# Designing a minibinder against a Lysobacter lipase modulator

The target is a lipase modulator from Lysobacter, possibly a single domain of it.

Target sequence: MLATPQAQQYRQRQRFQHEARQFFAQAERLPASERERRAQALQRDIDAYEGAGELSAGETVLLRVALIRATVADPARQAELVEALAARYRGEAERRNAQWLRQQAQDPRFRDYKRREQEIVAEVMAMRAFPGGLSRDEYLRQRLQAERERVYR

Starting binder: MSIKSTKEFFEEIEEKLEKFDDFLKFFNNDGDDFGQEEWIKYWDNFDKLLDDLVEETKKLIKKKK

Backbone model:
Amino acid sequence: MLATPQAQQYRQRQRFQHEARQFFAQAERLPASERERRAQALQRDIDAYEGAGELSAGETVLLRVALIRATVADPARQAELVEALAARYRGEAERRNAQWLRQQAQDPRFRDYKRREQEIVAEVMAMRAFPGGLSRDEYLRQRLQAERERVYR
Amino acid sequence: MSIKSTKEFFEEIEEKLEKFDDFLKFFNNDGDDFGQEEWIKYWDNFDKLLDDLVEETKKLIKKKK
């Protein structure tokens, strides 16, 4: 059976994850030059997967922190580098959040949904009984999901 | 008390990330269907992850003393 592109991407991802775990398991026992070589190769792979949107921010930060721990002997230096990495990603998260909020605020669909959300919450909080034996929370979630689908169709 | 290996450190942090698995899958979707509540929860959880990573690394300094 010929492999599909999706199946090949899945296997490549699994090999990457396996290779990373193996490296972290044995990094302390590797000669320094081999450890540095493999760490550099992993860093290039992490950068490529992050740039392609194939790693979550959490996975990426975890892998980069593990690389710092595997390649930097001094714990004080490790802490400095992890703090710098955390500050970098916190700054990136702040920029992405600000951009997202700006885009949503300028989108007429977002403004329509937020107005409708307030109306729907008020309506559901005033109700005494709900269709199909749903709880108030379940019904509210259904109403809000339906409204999102209506607005963002 | 021994210093944690890189493997042990990675596994501890990965376990914490698994508790937020739904939140992490959020990055793998381009965010077009994000509600504001989900977006806020996502970044709150990511901020907590960053705090955890910093604190775990600082514990290594304390153990060496």
């Amino acid at each position: 059976m010929l492999a599909t592109p999706q199946a090949q991407q899945y296997r490549q991802r699994q090999r990457f994850q396996h290779e990373a775990r193996q490296f972290f398991a044995q990094a302390e026992r590797l000669p320094a030059s081999e450890r540095e070589r493999r760490a550099q190769a992993l860093q290039r792979d992490i950068d490529a997967y992050e740039g392609a949107g194939e790693l979550s921010a959490g996975e990426t930060v975890l892998l980069r922190v593990a690389l710092i721990r595997a390649t930097v002997a001094d714990p004080a230096r490790q802490a400095e580098l992890v703090e710098a990495l955390a500050a970098r990603y916190r700054g990136e998260a702040e920029r992405r959040n600000a951009q997202w909020l700006r885009q949503q605020a300028q989108d007429p669909r977002f403004r329509d949904y937020k107005r409708r959300e307030q109306e729907i919450v008020a309506e559901v909080m005033a109700m005494r009984a709900f269709p199909g034996g749903l709880s108030r929370d379940e019904y509210l979630r259904q109403r809000l999901q339906a409204e999102r689908e209506r607005v963002y169709r | 008390m021994s210093i944690k290996s890189t493997k042990e450190f990675f596994e501890e942090i990965e376990e914490k990330l698994e508790k937020f698995d739904d939140f992490l899958k959020f990055f793998n979707n381009d965010g077009d269907d994000f509600g504001q509540e989900e977006w806020i929860k996502y970044w709150d959880n990511f901020d907590k992850l960053l705090d955890d990573l910093v604190e775990e690394t600082k514990k290594l300094i304390k153990k060496k003393k």

All structures and binding effects here come from computation, not measurement.

## The central contacts of the two binder helices

Q: Binder Leu17, in helix 1, rests against target Gly58 and Leu62. What does the swap L17I do?

A: It is predicted to be beneficial, and this candidate becomes the parent for the next swaps. Ile17 keeps the same partners, while binder Phe9 reaches target Leu62 and binder Asp21 hydrogen-bonds to target Ser56. Branching nearer the backbone may seat the helix slightly differently without sacrificing hydrophobic contact.

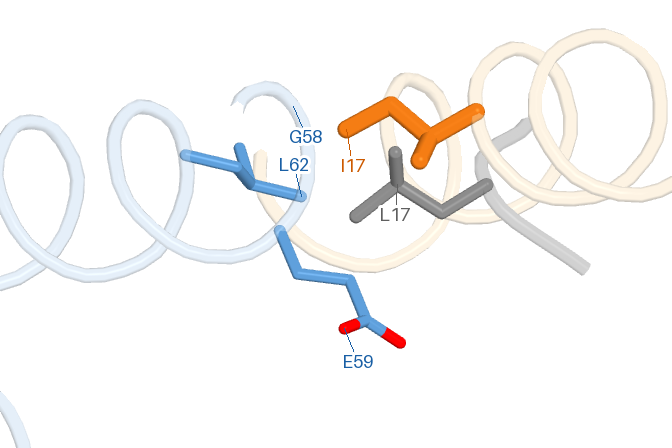
L17I beside target Gly58, Glu59 and Leu62, with the old side chain gray, the new one orange and target residues blue. Throughout, dashed lines are the polar contacts of just the one model drawn; the discussion ignores those that don't recur across predictions.

Q: Binder Asp32, in the connecting loop, grazes target Tyr152, and Phe46 in helix 2 lies against target Ala57, Gly58, Val61, Tyr89 and Ala93. What follows from D32N with F46I?

A: The pair is predicted to be severely damaging, so the parent stays. The binder can no longer be placed reliably on the target. Isoleucine may be too small to span the ring's broad patch, although the loop swap could contribute.

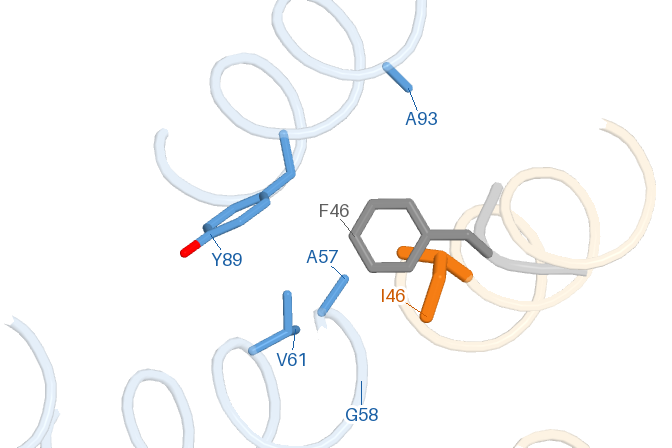
F46I with target Ala57, Gly58, Val61, Tyr89 and Ala93.

## The two ends of the interface

Q: Binder Lys4, in the opening loop, hydrogen-bonds through its backbone to target Arg69, and Gln36 in helix 2 touches target Leu101. How do K4L and Q36F fare together?

A: They are predicted to be advantageous, and both pass into the new parent. The binder shifts, and Phe36 settles among target Trp100, Phe110, Tyr113, Arg148 and Tyr152. Leu4 retains the backbone bond, and binder Thr6 gains hydrogen bonds to target Glu28. A ring joining an aromatic cluster is an appealing explanation, but neither swap is tested alone.

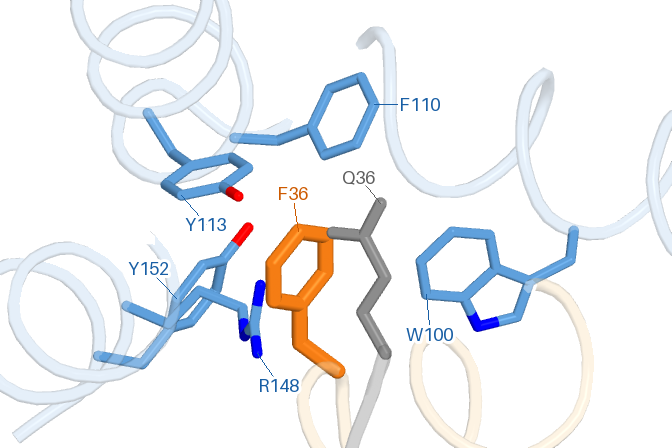
Q36F with target Trp100, Phe110, Tyr113, Arg148 and Tyr152, the old binder overlaid on the new pose.

## Along the helical faces

Q: In helix 1, binder Phe10 contacts target Arg21, Phe24, Leu62 and Ala66, while binder Leu24 meets target Ala57 and Gly58. What about F10Y plus L24F?

A: This candidate is predicted to be beneficial and takes over as parent. Tyr10 keeps the old partners except Arg21, and the binder's new Phe24 extends to target Val61. The small alanine and glycine side chains probably leave room for a ring, though the credit cannot be divided between the swaps.

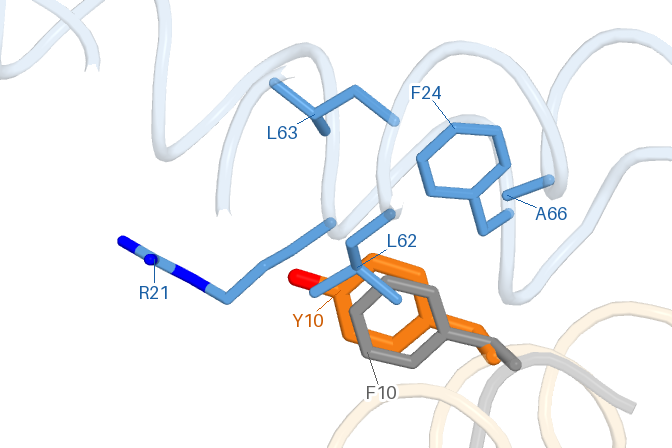
F10Y with target Arg21, Phe24, Leu62, Leu63 and Ala66.

Q: Binder Phe26 in helix 1 leans on target Ala93, and Thr57 in helix 2 on target Val82. What happens with F26T and T57V?

A: The combination is predicted to be deleterious and is dropped. Val57 adds target Val65, but Thr26 makes no lasting contact, and binder Phe24 and Phe27 each lose some packing. Removing one ring may unsettle its neighbours, though T57V could also be responsible.

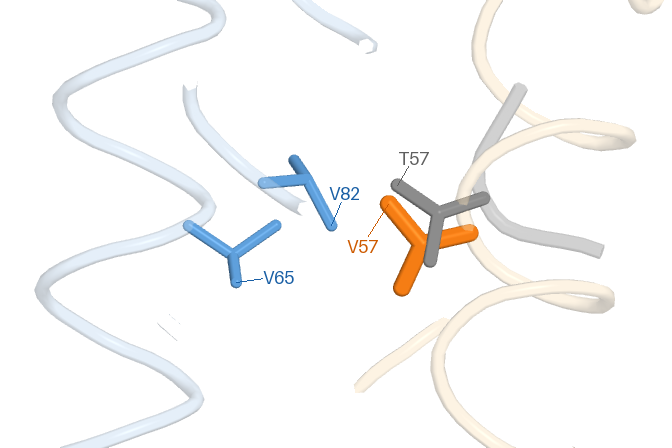
T57V with target Val65 and Val82.

Q: Neither binder Asp32 in the loop nor Leu53 in helix 2 now touches the target consistently. Do D32K and L53I matter?

A: They are predicted to be strongly deleterious, and the parent is retained. Lys32 stays clear of the target and Ile53 reaches target Val65, but the binder moves and its Thr6 loses the bonds to target Glu28. Either the reversed charge or altered packing within the binder might cause that movement.

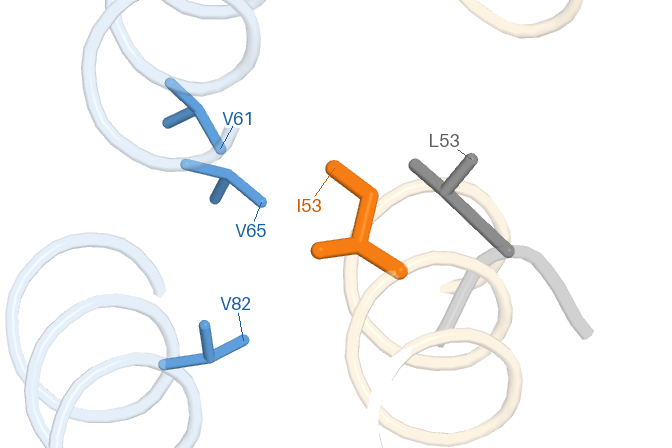
L53I with target Val61, Val65 and Val82.

Q: Binder Phe27, in helix 1, spans target Ala57, Tyr89, Glu92 and Ala93, and Asp47 in helix 2 forms a salt bridge with target Arg90. What comes of F27M with D47Q?

A: The swaps are predicted to be damaging, and neither is kept. Met27 retains only Ala93, and uncharged Gln47 merely brushes Arg90. Reduced surface coverage and the lost charge pair are both plausible causes.

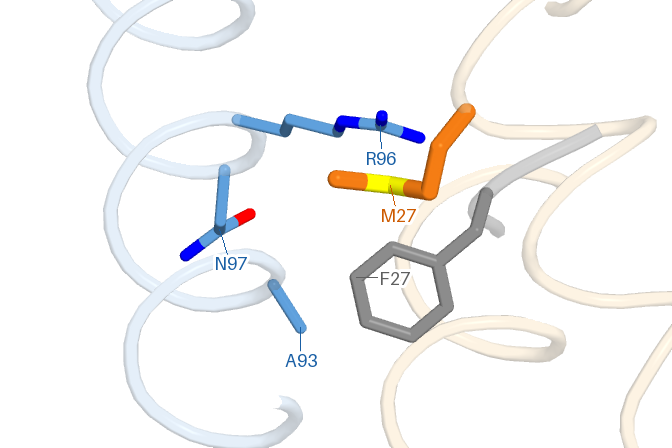
F27M with target Ala93, Arg96 and Asn97, the old binder overlaid on the new pose.

Q: Binder Leu60, late in helix 2, makes only glancing contact with target Arg69. What is the effect of L60H?

A: This lone swap is predicted to be highly damaging, leaving the parent in place. His60 meets target Pro75, while binder Thr6 lets go of target Glu28 and Arg69. Leucine may help hold the binder's ends together, a job that a more polar ring could do poorly.

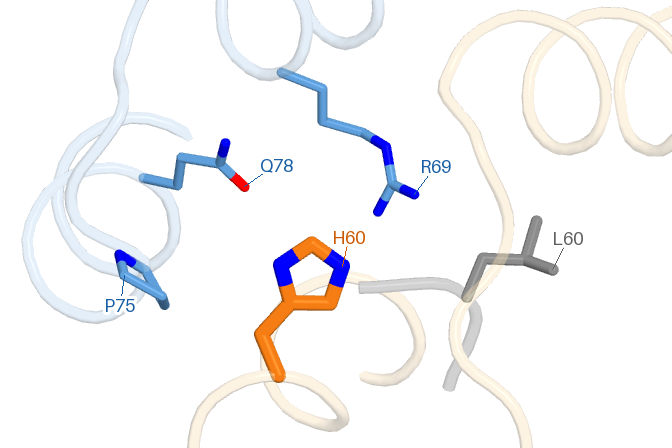
L60H with target Arg69, Pro75 and Gln78, the old binder overlaid on the new pose.

Q: With binder Phe27 still across target Ala57, Tyr89, Glu92 and Ala93, and binder Thr57 on target Val82, how does F27P combine with T57V?

A: The result is predicted to be deleterious, so the parent stands. Pro27 trades the ring's packing for a backbone hydrogen bond to target Arg96, and Val57 again adds target Val65. Proline covers little surface and may distort the helix, but the valine's share remains unknown.

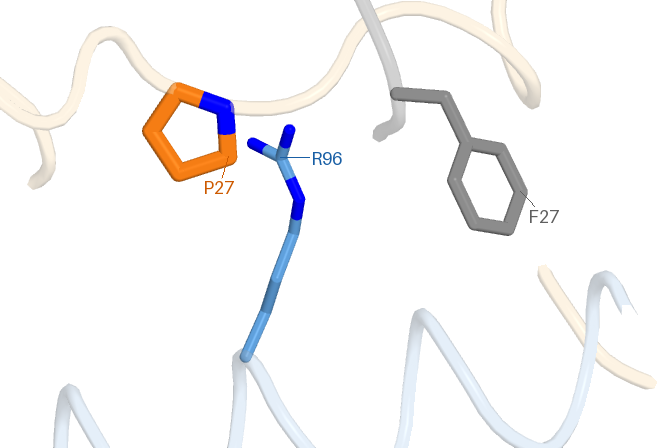
F27P with target Arg96, the old binder overlaid on the new pose.

Q: Binder Ile13 in helix 1 contacts target Leu62, and Trp43 in helix 2 lies along target Ala93, Glu94 and Asn97. What do I13Y and W43Y bring?

A: Together they are predicted to be damaging and are set aside. Both tyrosines keep their predecessors' partners, yet the binder shifts and its Thr6 separates from target Glu28. Extra bulk at position 13 may displace helix 1, although the smaller ring at 43 could also matter.

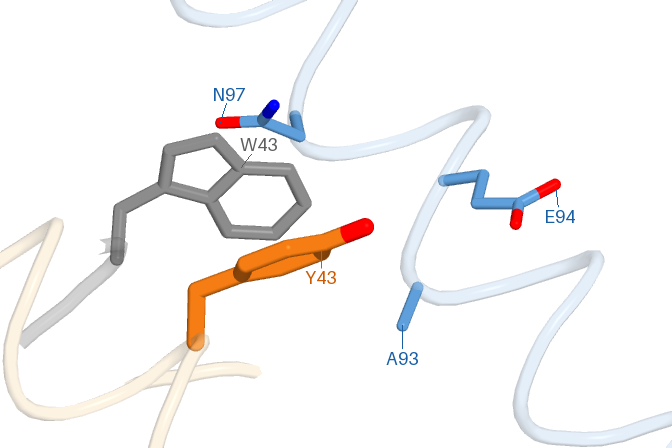
W43Y with target Ala93, Glu94 and Asn97.

## Polar positions and their hydrophobic neighbours

Q: Binder Lys58, in helix 2, touches target Ala79 and makes a salt bridge with target Glu83. Where does K58H leave the design?

A: The swap is predicted to be neutral and is not carried forward. His58 gives up the salt bridge but packs against target Ala79, Val82 and Glu83. The added packing may offset the loss, or the bridge may contribute little.

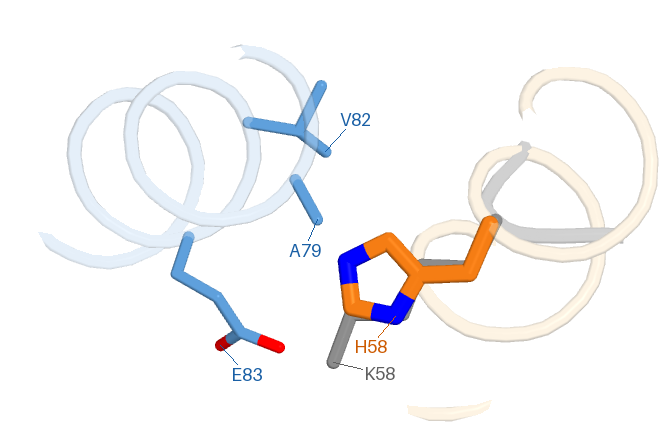
K58H with target Ala79, Val82 and Glu83.

Q: Binder Ser5, in the opening loop, skims target Glu28 and Arg69, while binder Trp43 covers target Ala93, Glu94 and Asn97. What is expected of S5K with W43Q?

A: This candidate is predicted to be severely deleterious and is discarded. No dependable binding arrangement emerges. Glutamine lacks the flat surface that tryptophan and tyrosine offer, which may explain the result, but lysine near Arg69 could also interfere.

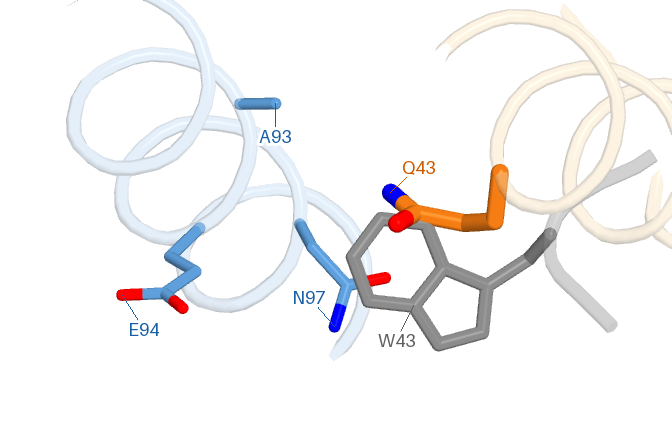
W43Q with target Ala93, Glu94 and Asn97.

Q: In helix 2, binder Glu37 hydrogen-bonds to target Gln145 near the like-charged target Glu149, and binder Asp47 pairs with target Arg90. How do E37R and D47Y turn out?

A: They are predicted to be very damaging, and the parent is unchanged. Arg37 finds no stable partner, despite the nearby acid. Tyr47 packs on Arg90 and hydrogen-bonds to target Glu94, but cannot form the salt bridge. Losing the original polar pairings probably outweighs these gains, though their separate costs are unknown.

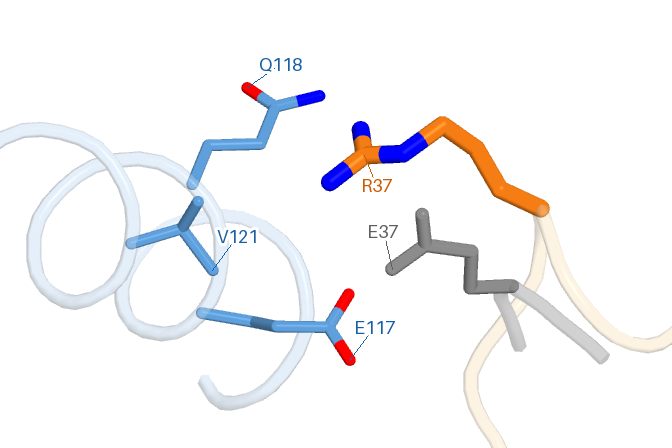
E37R with target Glu117, Gln118 and Val121, the old binder overlaid on the new pose.

Q: Binder Phe24 covers target Ala57, Gly58 and Val61, and binder Glu37 bonds to target Gln145. What happens under F24V and E37S?

A: The pair is predicted to be deleterious and goes no further. Val24 only grazes target Ser56 and Gly58, and Ser37 scarcely reaches target Gln145 and Arg148. Both seem too short for the original contacts, and either could account for the decline.

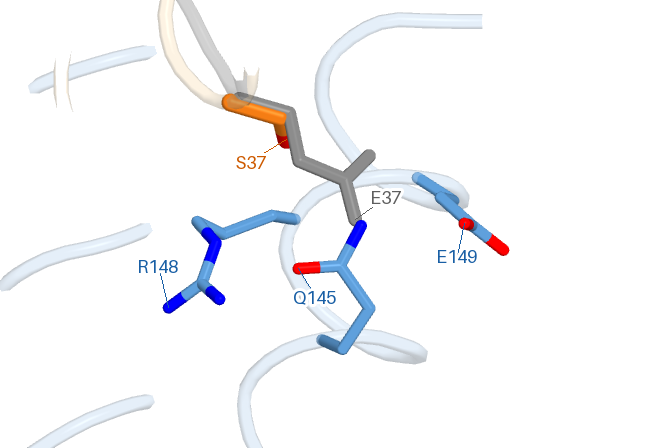
E37S with target Gln145, Arg148 and Glu149.

## Helix 1 and the binder's termini

Q: Binder Ile13 sits against target Leu62. What does I13Y do by itself?

A: Alone it is predicted to be strongly damaging, so the parent remains. Tyr13 still meets Leu62 and binder Phe9 and Tyr10 gain packing, but binder Thr6 loses its bonds to target Glu28. This supports the idea that a large ring displaces helix 1. The setback is milder with W43Y present, a difference the contacts do not explain.

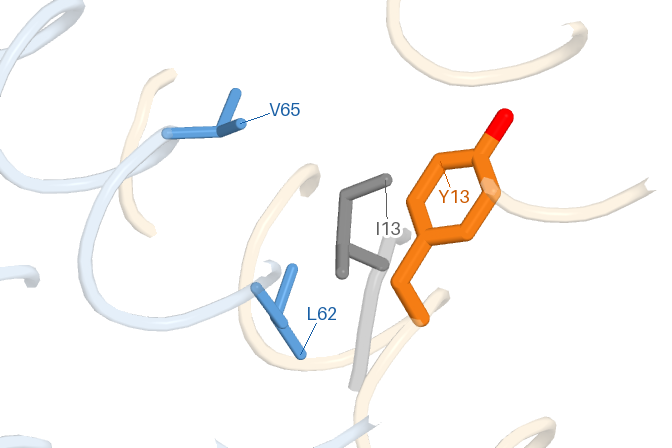
I13Y with target Leu62 and Val65.

Q: Binder Lys7, in helix 1, touches target Ala25 and shares a backbone hydrogen bond with target Phe24, while binder Leu60 brushes target Arg69. What follows from K7E with L60Q?

A: The candidate is predicted to be highly deleterious and is not adopted. Glu7 packs on Phe24 and Ala25 without the backbone bond, Gln60 still just brushes Arg69, and binder Thr6 again loses target Glu28. The resemblance to L60H suggests that a polar residue at 60 is disruptive, though Glu7 might also be repelled by Glu28.

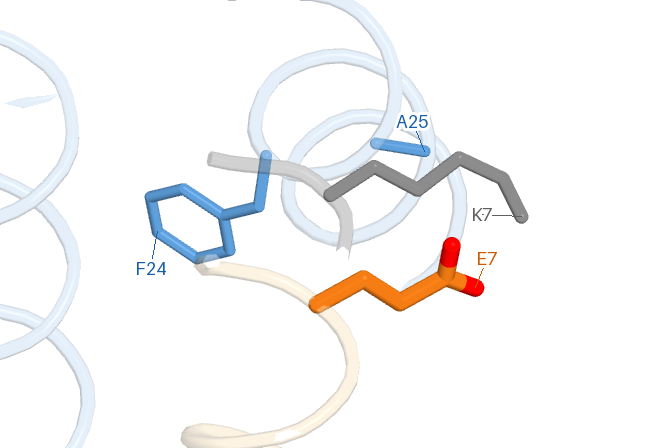
K7E with target Phe24 and Ala25.

## What this target wants from a binder

The best design carries L17I, K4L, Q36F, F10Y and L24F. It is predicted to be greatly advantageous relative to the start, and its interface is modelled with confidence.

Final binder: MSILSTKEFYEEIEEKIEKFDDFFKFFNNDGDDFGFEEWIKYWDNFDKLLDDLVEETKKLIKKKK

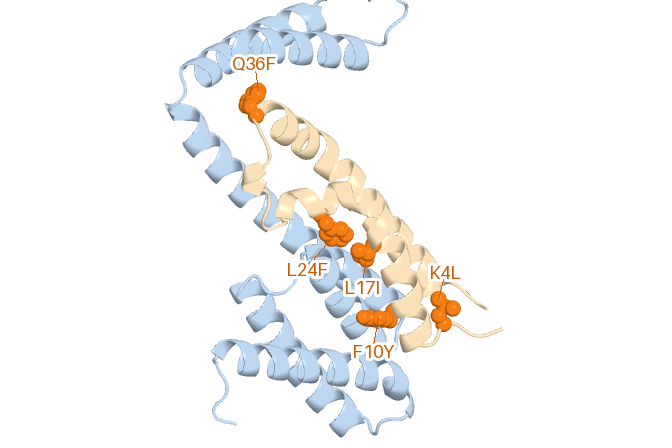
The final complex, with the target pale blue, the binder pale orange and side chains that differ from the start as orange spheres.

The predictions favor aromatic side chains along both binder helices: Tyr10 near target Leu62 and Ala66, Phe24 over target Ala57 to Val61, and Phe26, Phe27, Trp43 and Phe46 around target Ala93. Binder Phe36 occupies the target's aromatic cluster, with binder Trp39 close by on target Trp100. Compact isoleucines suit binder positions 13 and 17, and leucine suits position 60 despite its slight target contact.

Among polar contacts, the predictions favor keeping binder Thr6 bonded to target Glu28, binder Glu37 to target Gln145, and binder Asp47 paired with target Arg90. At binder position 58, histidine is predicted to be tolerated.

They disfavor tyrosine at binder position 13, polar residues at 60, and replacing the interface rings with smaller, nonaromatic side chains, although the evidence on the rings comes from paired swaps. Extra packing is not enough in itself, since several candidates gain some while losing the Thr6 bonds, and each is predicted to bind less well than its parent.